# Mutating an antibody Fv against ADP-ribosylation factor-like protein 2-binding protein

The starting design is an antibody Fv whose two chains both meet ADP-ribosylation factor-like protein 2-binding protein from Cyprinodontoidei.

Starting design: VH: QVQLVQSGAEVKKPGSSVKVSCKASGYTGRRSEINWVRQAPGQGLEWMGEIDLEDGDTYYNEKFKAKATITADKSTSTAYMELSSLRSEDTAVYYCARDQRNLYLPLAYWGQGTTVTVSS VL: DIQMTQSPSSLSASVGDRVTITCRASQDISFYLNWYQQKPGKAPKLLIYYAKFLESGVPSRFSGSGSGTDFTFTISSLQPEDIATYFCQQSYSYPLTFGGGTKVEIK

Target, possibly a single domain: MLDLQQPGTRSCKKICSLHVGSASSAAEAAFDVVIGCILEIIMEEDFQLVQRSFLDRHYLEFEESDENKLSYTLIFNEYVELLEKPLEECLMKKIPGFNMASFIQLLMQHKEEVPDEMFDMLLTFIDFMAFKDMFVEYRAAKEGRGLDPSQDLLVTSLNPAGSAGHQ

In silico complex, binder last:
Amino acid sequence: MLDLQQPGTRSCKKICSLHVGSASSAAEAAFDVVIGCILEIIMEEDFQLVQRSFLDRHYLEFEESDENKLSYTLIFNEYVELLEKPLEECLMKKIPGFNMASFIQLLMQHKEEVPDEMFDMLLTFIDFMAFKDMFVEYRAAKEGRGLDPSQDLLVTSLNPAGSAGHQ
Amino acid sequence: QVQLVQSGAEVKKPGSSVKVSCKASGYTGRRSEINWVRQAPGQGLEWMGEIDLEDGDTYYNEKFKAKATITADKSTSTAYMELSSLRSEDTAVYYCARDQRNLYLPLAYWGQGTTVTVSS
Amino acid sequence: DIQMTQSPSSLSASVGDRVTITCRASQDISFYLNWYQQKPGKAPKLLIYYAKFLESGVPSRFSGSGSGTDFTFTISSLQPEDIATYFCQQSYSYPLTFGGGTKVEIK
Repeated sequence: MLDLQQPGTRSCKKICSLHVGSASSAAEAAFDVVIGCILEIIMEEDFQLVQRSFLDRHYLEFEESDENKLSYTLIFNEYVELLEKPLEECLMKKIPGFNMASFIQLLMQHKEEVPDEMFDMLLTFIDFMAFKDMFVEYRAAKEGRGLDPSQDLLVTSLNPAGSAGHQ
Repeated sequence: QVQLVQSGAEVKKPGSSVKVSCKASGYTGRRSEINWVRQAPGQGLEWMGEIDLEDGDTYYNEKFKAKATITADKSTSTAYMELSSLRSEDTAVYYCARDQRNLYLPLAYWGQGTTVTVSS
Repeated sequence: DIQMTQSPSSLSASVGDRVTITCRASQDISFYLNWYQQKPGKAPKLLIYYAKFLESGVPSRFSGSGSGTDFTFTISSLQPEDIATYFCQQSYSYPLTFGGGTKVEIK
């Protein structure tokens, strides 16, 4: 999926050189490499299609109320199996010892170093309320209540659920 | 706040050299590279090379390798670029630029530019 | 070296028009494509990075799309302050290279 091994690529070599440091900082040394790998994966059309299809399949189940349906947990588990686990497996192949939960904890300390949309998407893998909010926002956009629905600026949105910078 | 402050404009004669400085301040990220980009009058942008302020590693665009020497002083967070054997076609604005956060170098922060004019 | 072919080289449009600029890479650069705005006498300003993400503080009328070799930059409704030259730039590999620029003017 992700091709980080292209010969002569400065970004790939620079990342490896900067972040293959002492054993005491292996997780931090791999941090920028993981960011690059995740960006490569989530920006692929295949990944985006799976994500959008999942949202399209389930968004009508989600309501804005504070009450959480039992079906939300089942849908969340499917989401993790469909999107998070394949991502983690791909990363483990490229970065020995990779752990998604550890990476996300480190990312929270460095969230300004990634696109807000990437951070928000990764958060939906571990934070149920972020997951629910993603669906609620998606439903609002589908029903014409999201970002300014009367304005064609919606076609300029990089995230159909609106600005990721809300968090 | 991240700032890149460059040295002032220079007027030089052909055959001479010039050294442009770029002082970085407000650094809070993990990336320490400074990039040099030139723009000839009425022309587009050309990446010249970069230097890592922490270890001095330097990458050059082959086009400018014989013209430019990029160095750094870590103690003052200052990058330098020396242009040698100046010719009239070296007349340009020279920018330093960086991004202290991002893996694949968009250039979010730019110096104000240093105009180097080479004329007889 | 990766060549970035940007088109058009200039354009003229009315306030409120949709403006589209394209950038083509000579090889697959994935999404490592950035867009800059440069006003006369000023340094370039990053608008969009990784093909589609808006830099902080950039108005939402600016957008980017594409991957691989073909990329598009769009201003959904041109404003007078958008008069500038726009550049694409790949950050996939050394040497970093820029497109030739697109000068945008108001009719």

Binder residues carry H: (heavy) or L: (light), target residues have no prefix, and numbering is sequential along each chain.

H:R30 forms salt bridges with D32 and E113, while H:L103 and H:Y104 in CDR-H3 rest on I15. Light-chain aromatics cover L39, M43 and P115, and L:Y32 hydrogen-bonds to E40. Every structure and effect here is computed, not measured. Each mutant is built on and compared with the baseline, the best design so far.

## 1. H:L103I/H:Y104L/L:Y32F/L:F53M

Both heavy residues touch I15, L:Y32 meets E40, and L:F53 covers M43, P115 and E117. Would this be a step backward?

Yes, predicted binding worsens sharply. No reliable pose emerges to show which mutation is responsible.

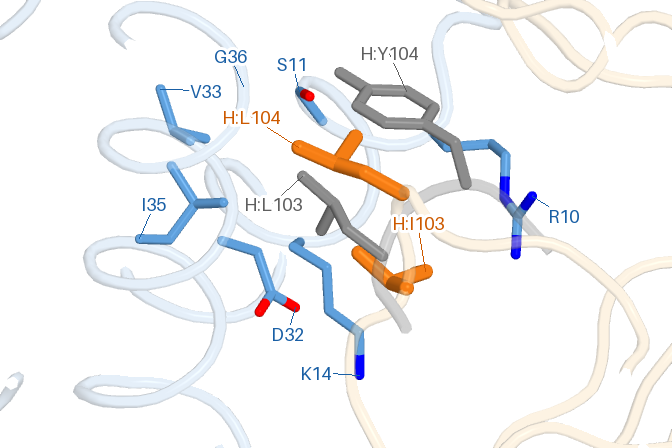
H:L103I/H:Y104L near S11, D32 and I35, with old side chains gray, new ones orange and target residues blue. These views use one predicted model apiece and draw its polar contacts as dashes; the description keeps to bonds found in a majority of the models.

## 2. H:D52N/H:N102D

H:D52 has no stable contact, and H:N102 in CDR-H3 grazes E113. Does this mutant bind more tightly or more loosely?

Far more loosely, the prediction says. The pose shifts, and H:D102 lies against I35 and D32, where like charges probably repel.

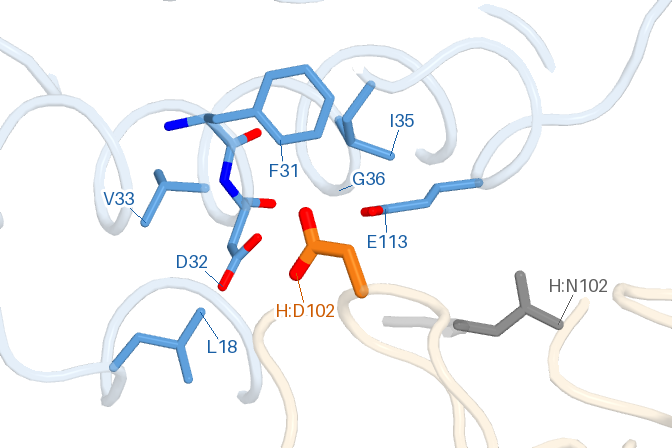
H:N102D with D32, I35 and E113.

## 3. L:Y32F/L:L54D/L:S91Q/L:Y92H

L:Y32 in CDR-L1 bonds to E40, L:Y92 brushes S11, and the others lack steady partners. Is binding unchanged?

No, computed binding falls steeply. The mutant's placement is uncertain, leaving the cause open.

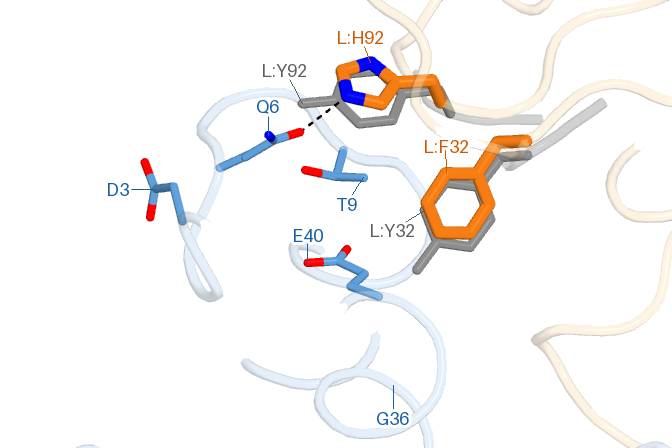
L:Y92H/L:Y32F with T9, G36 and E40.

## 4. H:R30P/H:E50L/L:Y50F/L:Y94F

H:R30 in CDR-H1 pairs with D32 and E113, L:Y50 touches L39 and P115, and the rest make no lasting contact. Does this raise binding?

It doesn't; predicted binding is much lower, with no dependable pose. Proline cannot form arginine's salt bridges, which may contribute.

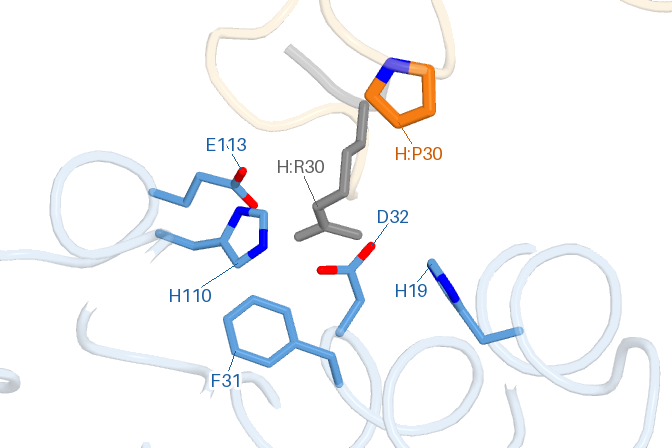
H:R30P with F31, D32 and E113.

## 5. H:R31Q/L:Y94G

H:R31 skims H19 and D32, while L:Y94 in CDR-L3 has no regular partner. Is the pair harmful or helpful?

Harmful, as modelled. H:Q31 just reaches S22, and the Fv shifts. H:L103 leaves D32 and H:Y104 leaves I15, so the cost may be indirect.

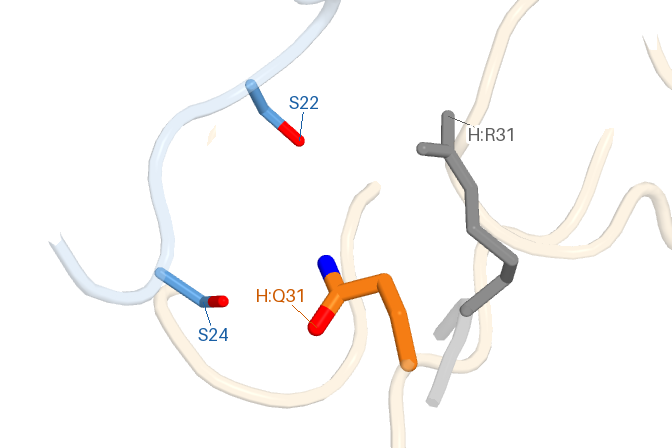
H:R31Q with S22 and S24.

## 6. H:L103V/L:A51T

H:L103 sits against I15 and D32; L:A51 in CDR-L2 has no firm contact. Would this set the binder back?

No, it is a predicted step forward and becomes the baseline. H:V103 touches D32 and I35 and makes a backbone hydrogen bond to S11, while L:T51 brushes M43. In the shifted pose, H:Y104 trades I15 for I35 and L39, and H:E50 pairs with K14. The smaller valine may seat the loop better, though neither mutation is tested alone.

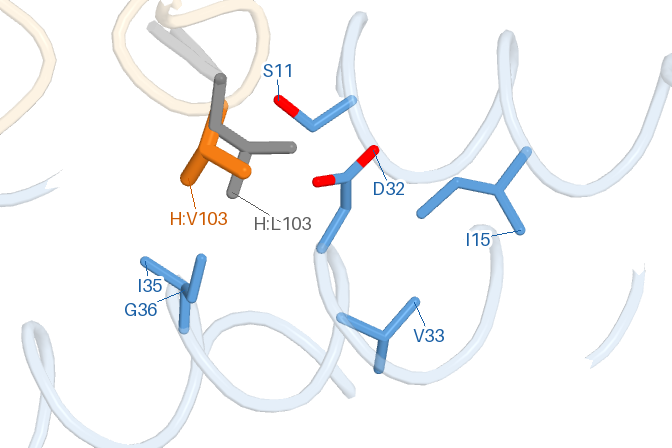
H:L103V with S11, D32 and I35.

## 7. H:E33Q/L:Y32V/L:F53T/L:Y94D

H:E33 pairs with K14, L:Y32 now grazes G36, L:F53 covers M43 and P115, and L:Y94 touches R10. Is binding tighter or looser?

Much looser in the prediction, which finds no convincing pose. Removing a salt bridge and three rings plausibly strips away too much interface.

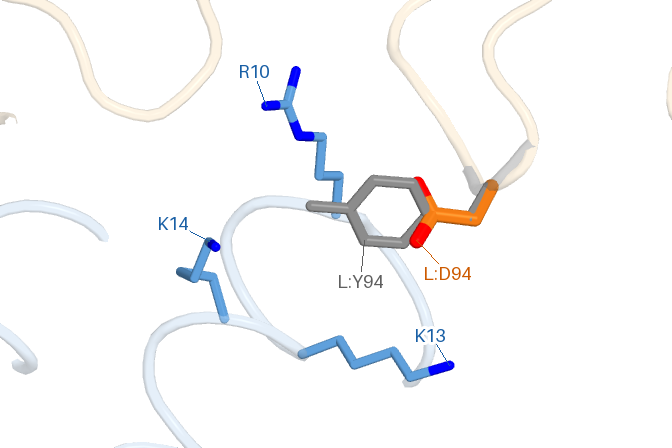
L:Y94D with R10, K13 and K14.

## 8. H:R30F/H:N35Q/L:Y49W/L:S93Q

H:R30 bridges D32 and E113, framework residue L:Y49 touches P115, L:S93 skims R10, and H:N35 has no steady partner. Does binding stay the same?

No, modelled binding goes down. H:F30 retains packing against F31 and H110, and L:W49 adds V114, but the Fv shifts and loses its K14 salt bridges. A ring probably suits the acidic patch less than arginine does.

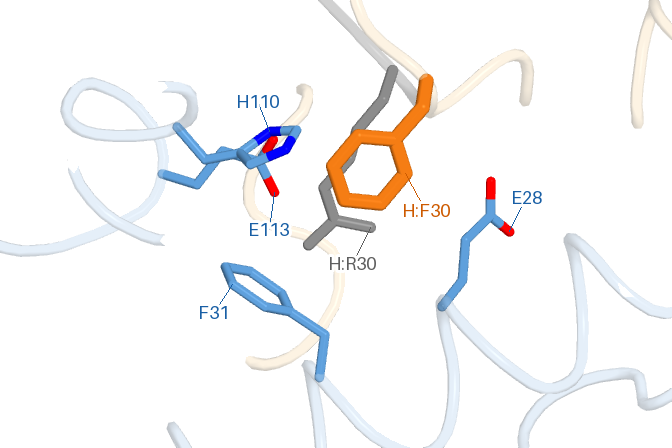
H:R30F with E28, F31, H110 and E113.

## 9. H:Q100K/H:Y104F/H:P106A/H:A108D

Within CDR-H3, H:Q100 brushes E112 and E113, H:Y104 covers I35, L39 and P115, and the others lack stable contacts. Does this raise binding?

It does in the prediction, and all four mutations join the baseline. Only H:F104 steadily touches the target, at hydrophobic L39 and P115. As the pose shifts, H:R101 takes over F31 and D32 from H:R30 and gains a salt bridge to E28. The benefit may come from repositioning this arginine.

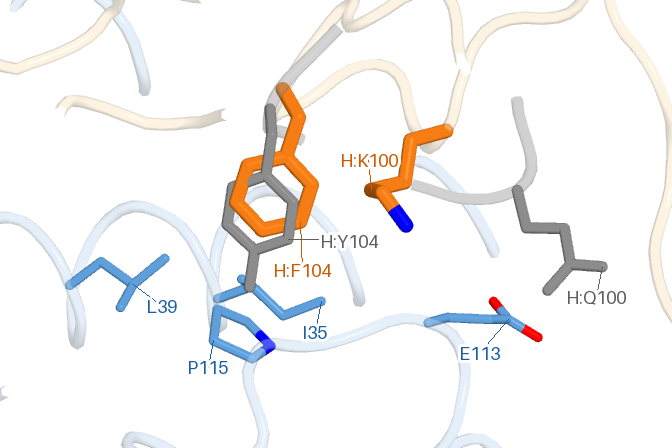
H:Y104F/H:Q100K with L39, E113 and P115.

## 10. H:R31E/H:L105K

H:R31 lightly touches S25, and H:L105 grazes K14. Do these charge changes harm or help?

Neither; the computed effect is roughly neutral, and the baseline stays. H:E31 skims S24 and H:K105 meets V20. New light-chain packing may offset a lost salt bridge between L:D28 and R10.

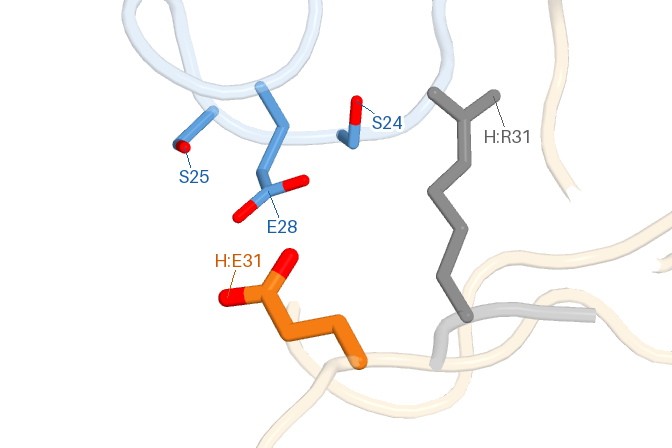
H:R31E with S24, S25 and E28.

## 11. H:N102F/L:S30T

H:N102 brushes K14, L18 and D32, and L:S30 skims R10 and E40. Would this be a step backward?

No, predicted binding stands still, as does the baseline. H:F102 settles against I15 and L18, while L:T30 has no steady contact. Why the added hydrophobic packing brings no gain is unclear.

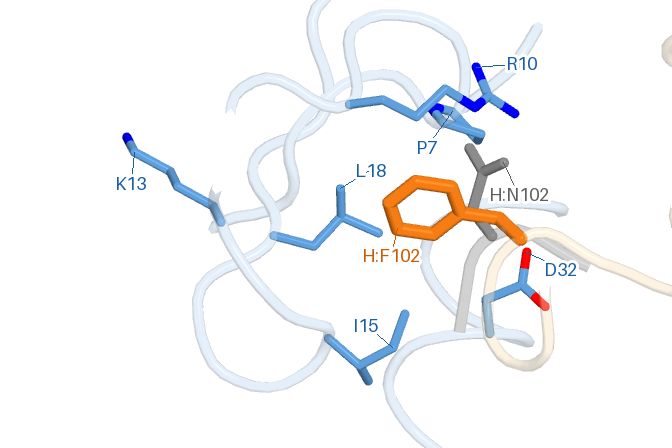
H:N102F with I15, L18 and D32.

## 12. H:F104W/L:D28V/L:Y50W/L:S93L

H:F104 and L:Y50 share L39, L:D28 pairs with R10, and L:S93 grazes K14. Does the mutant hold more tightly or more loosely?

Far more loosely, as modelled, and in a different pose. H:W104 moves to R10, S11 and K14, L:W50 meets L39 and E40, and L:V28 loses R10. Two tryptophans may be too bulky around L39.

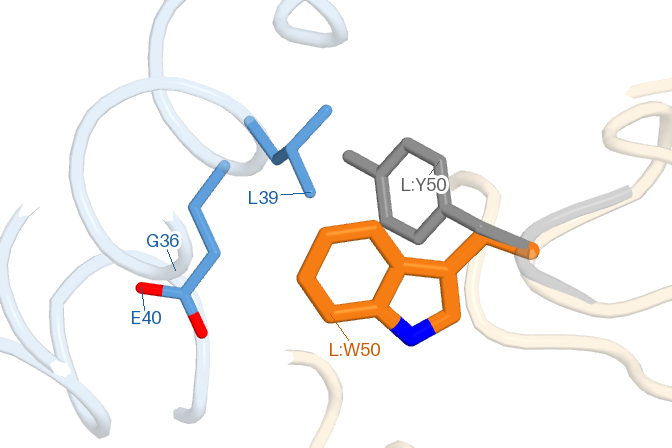
L:Y50W with G36, L39 and E40.

## 13. H:L105D/L:K52R

H:L105 skims K14; L:K52 touches M43 and V155 and hydrogen-bonds to the L154 backbone. Is binding left unchanged?

Yes, predicted binding is about the same, so neither mutation is kept. H:D105 gains a salt bridge to K14, but L:R52 retains only M43, and L:Y32 loses its E40 hydrogen bond. Gains and losses may cancel.

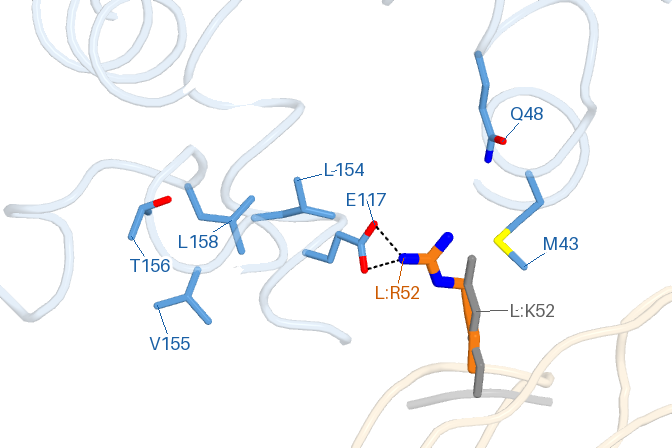
L:K52R with M43, L154 and V155.

## 14. H:R30P/H:R31M/L:F31L/L:F53M

H:R30 touches E113, H:R31 brushes S25, and both phenylalanines lie against M43 and nearby residues. Does this raise binding?

It doesn't; computed binding drops greatly. H:P30 loses E113, L:L31 loses E44, and L:M53 loses L39 and L158. Slimmer side chains probably cover this surface less well, though proline may share the blame.

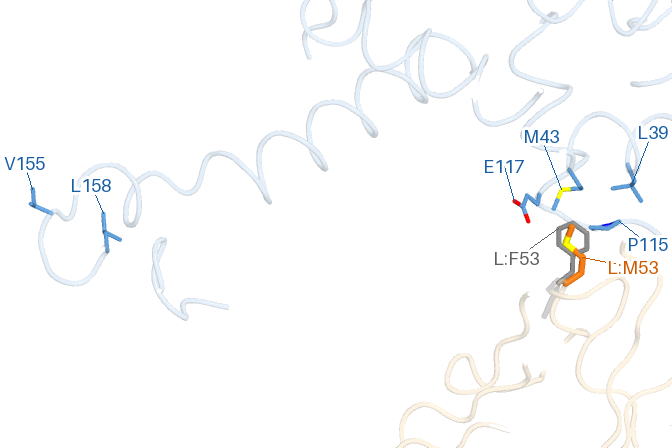
L:F53M with L39, M43, P115 and L158.

## 15. H:R30K/H:R101K/L:T51V/L:S91M

H:R30 touches E113, H:R101 bridges E28, D32 and E113, L:T51 grazes M43, and L:S91 has a backbone hydrogen bond with K14. Are these mutations harmful or helpful?

Very harmful, by prediction. The pose shifts and all those contacts vanish, with H:K101 merely brushing L18. Lysine keeps the charge but probably cannot span several carboxylates as arginine's broad guanidinium group does.

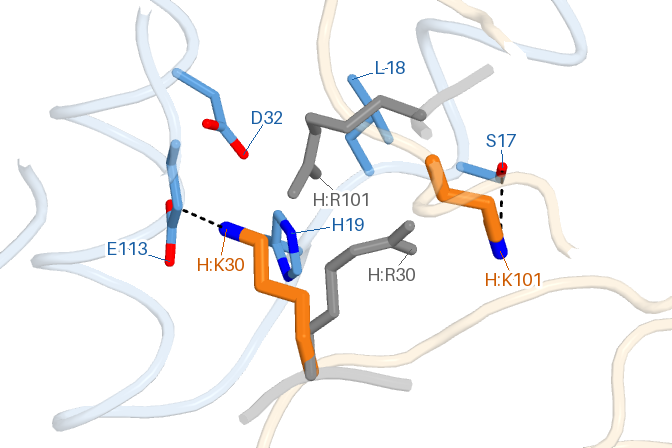
H:R101K/H:R30K with L18, D32 and E113.

## 16. L:S30Y/L:Y50V/L:K52Q/L:F53H

L:S30 skims R10 and E40, while the three CDR-L2 residues all contact M43. Would the binder lose ground?

Yes, expected binding worsens greatly, and no trustworthy pose remains. Less hydrophobic cover over L39 and M43 is a plausible cause.

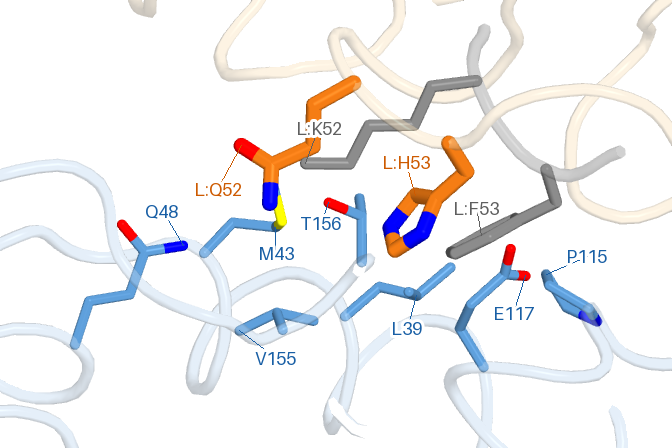
L:F53H/L:K52Q with L39, M43, P115 and V155.

## 17. H:D55F/L:Y32R/L:Y50R/L:Y92H

H:D55 has no stable partner, L:Y32 touches K14 and E40, L:Y50 covers L39 and M43, and L:Y92 rests on K14. Is binding tighter or looser?

Looser, the prediction says. Both arginines form salt bridges with E40, but positions L:32 and L:92 lose K14, and H:F55 only grazes S25. The new charge pairs apparently fail to replace aromatic packing.

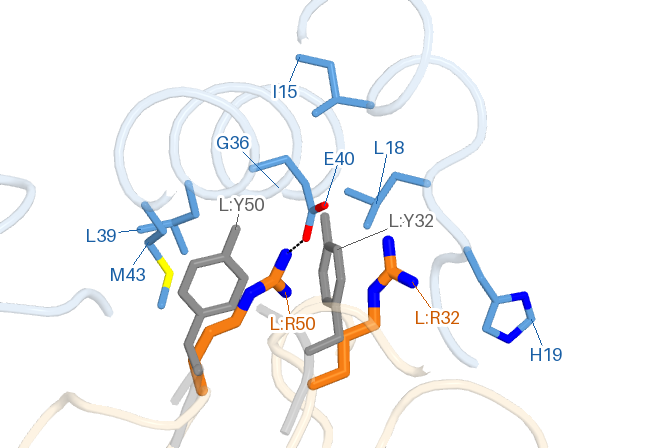
L:Y50R/L:Y32R with L39, E40 and M43.

## The resulting design

The best design is mutant 9, carrying H:Q100K/H:L103V/H:Y104F/H:P106A/H:A108D/L:A51T. It is predicted to bind far better than the start, with a confidently modelled interface.

Final design: VH: QVQLVQSGAEVKKPGSSVKVSCKASGYTGRRSEINWVRQAPGQGLEWMGEIDLEDGDTYYNEKFKAKATITADKSTSTAYMELSSLRSEDTAVYYCARDKRNVFLALDYWGQGTTVTVSS VL: DIQMTQSPSSLSASVGDRVTITCRASQDISFYLNWYQQKPGKAPKLLIYYTKFLESGVPSRFSGSGSGTDFTFTISSLQPEDIATYFCQQSYSYPLTFGGGTKVEIK

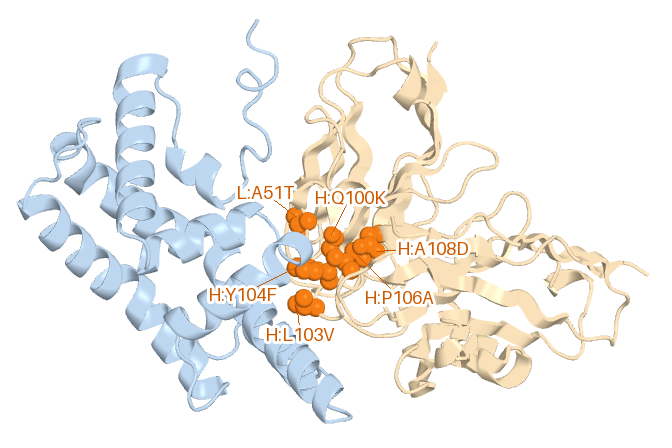
The final complex, with the target pale blue, the binder pale orange and side chains that differ from the start as orange spheres.

## What this target wants

The predictions favor arginine at H:101, reaching E28, D32 and E113, with H:R30 alongside. They favor a compact valine at H:103 against D32 and I35, and aromatic cover over L39, M43 and P115 from H:F104, L:F31, L:Y49, L:Y50 and L:F53. Around these, L:Y32 and L:Y92 rest on K14, L:D28 pairs with R10, and L:K52 reaches the L154 backbone.

They disfavor replacing H:R30 or H:R101, placing an acid at H:102 beside D32, trading light-chain rings for smaller or charged side chains, and crowding L39 with tryptophans. Because every mutant combines mutations, each preference at a single position remains an inference.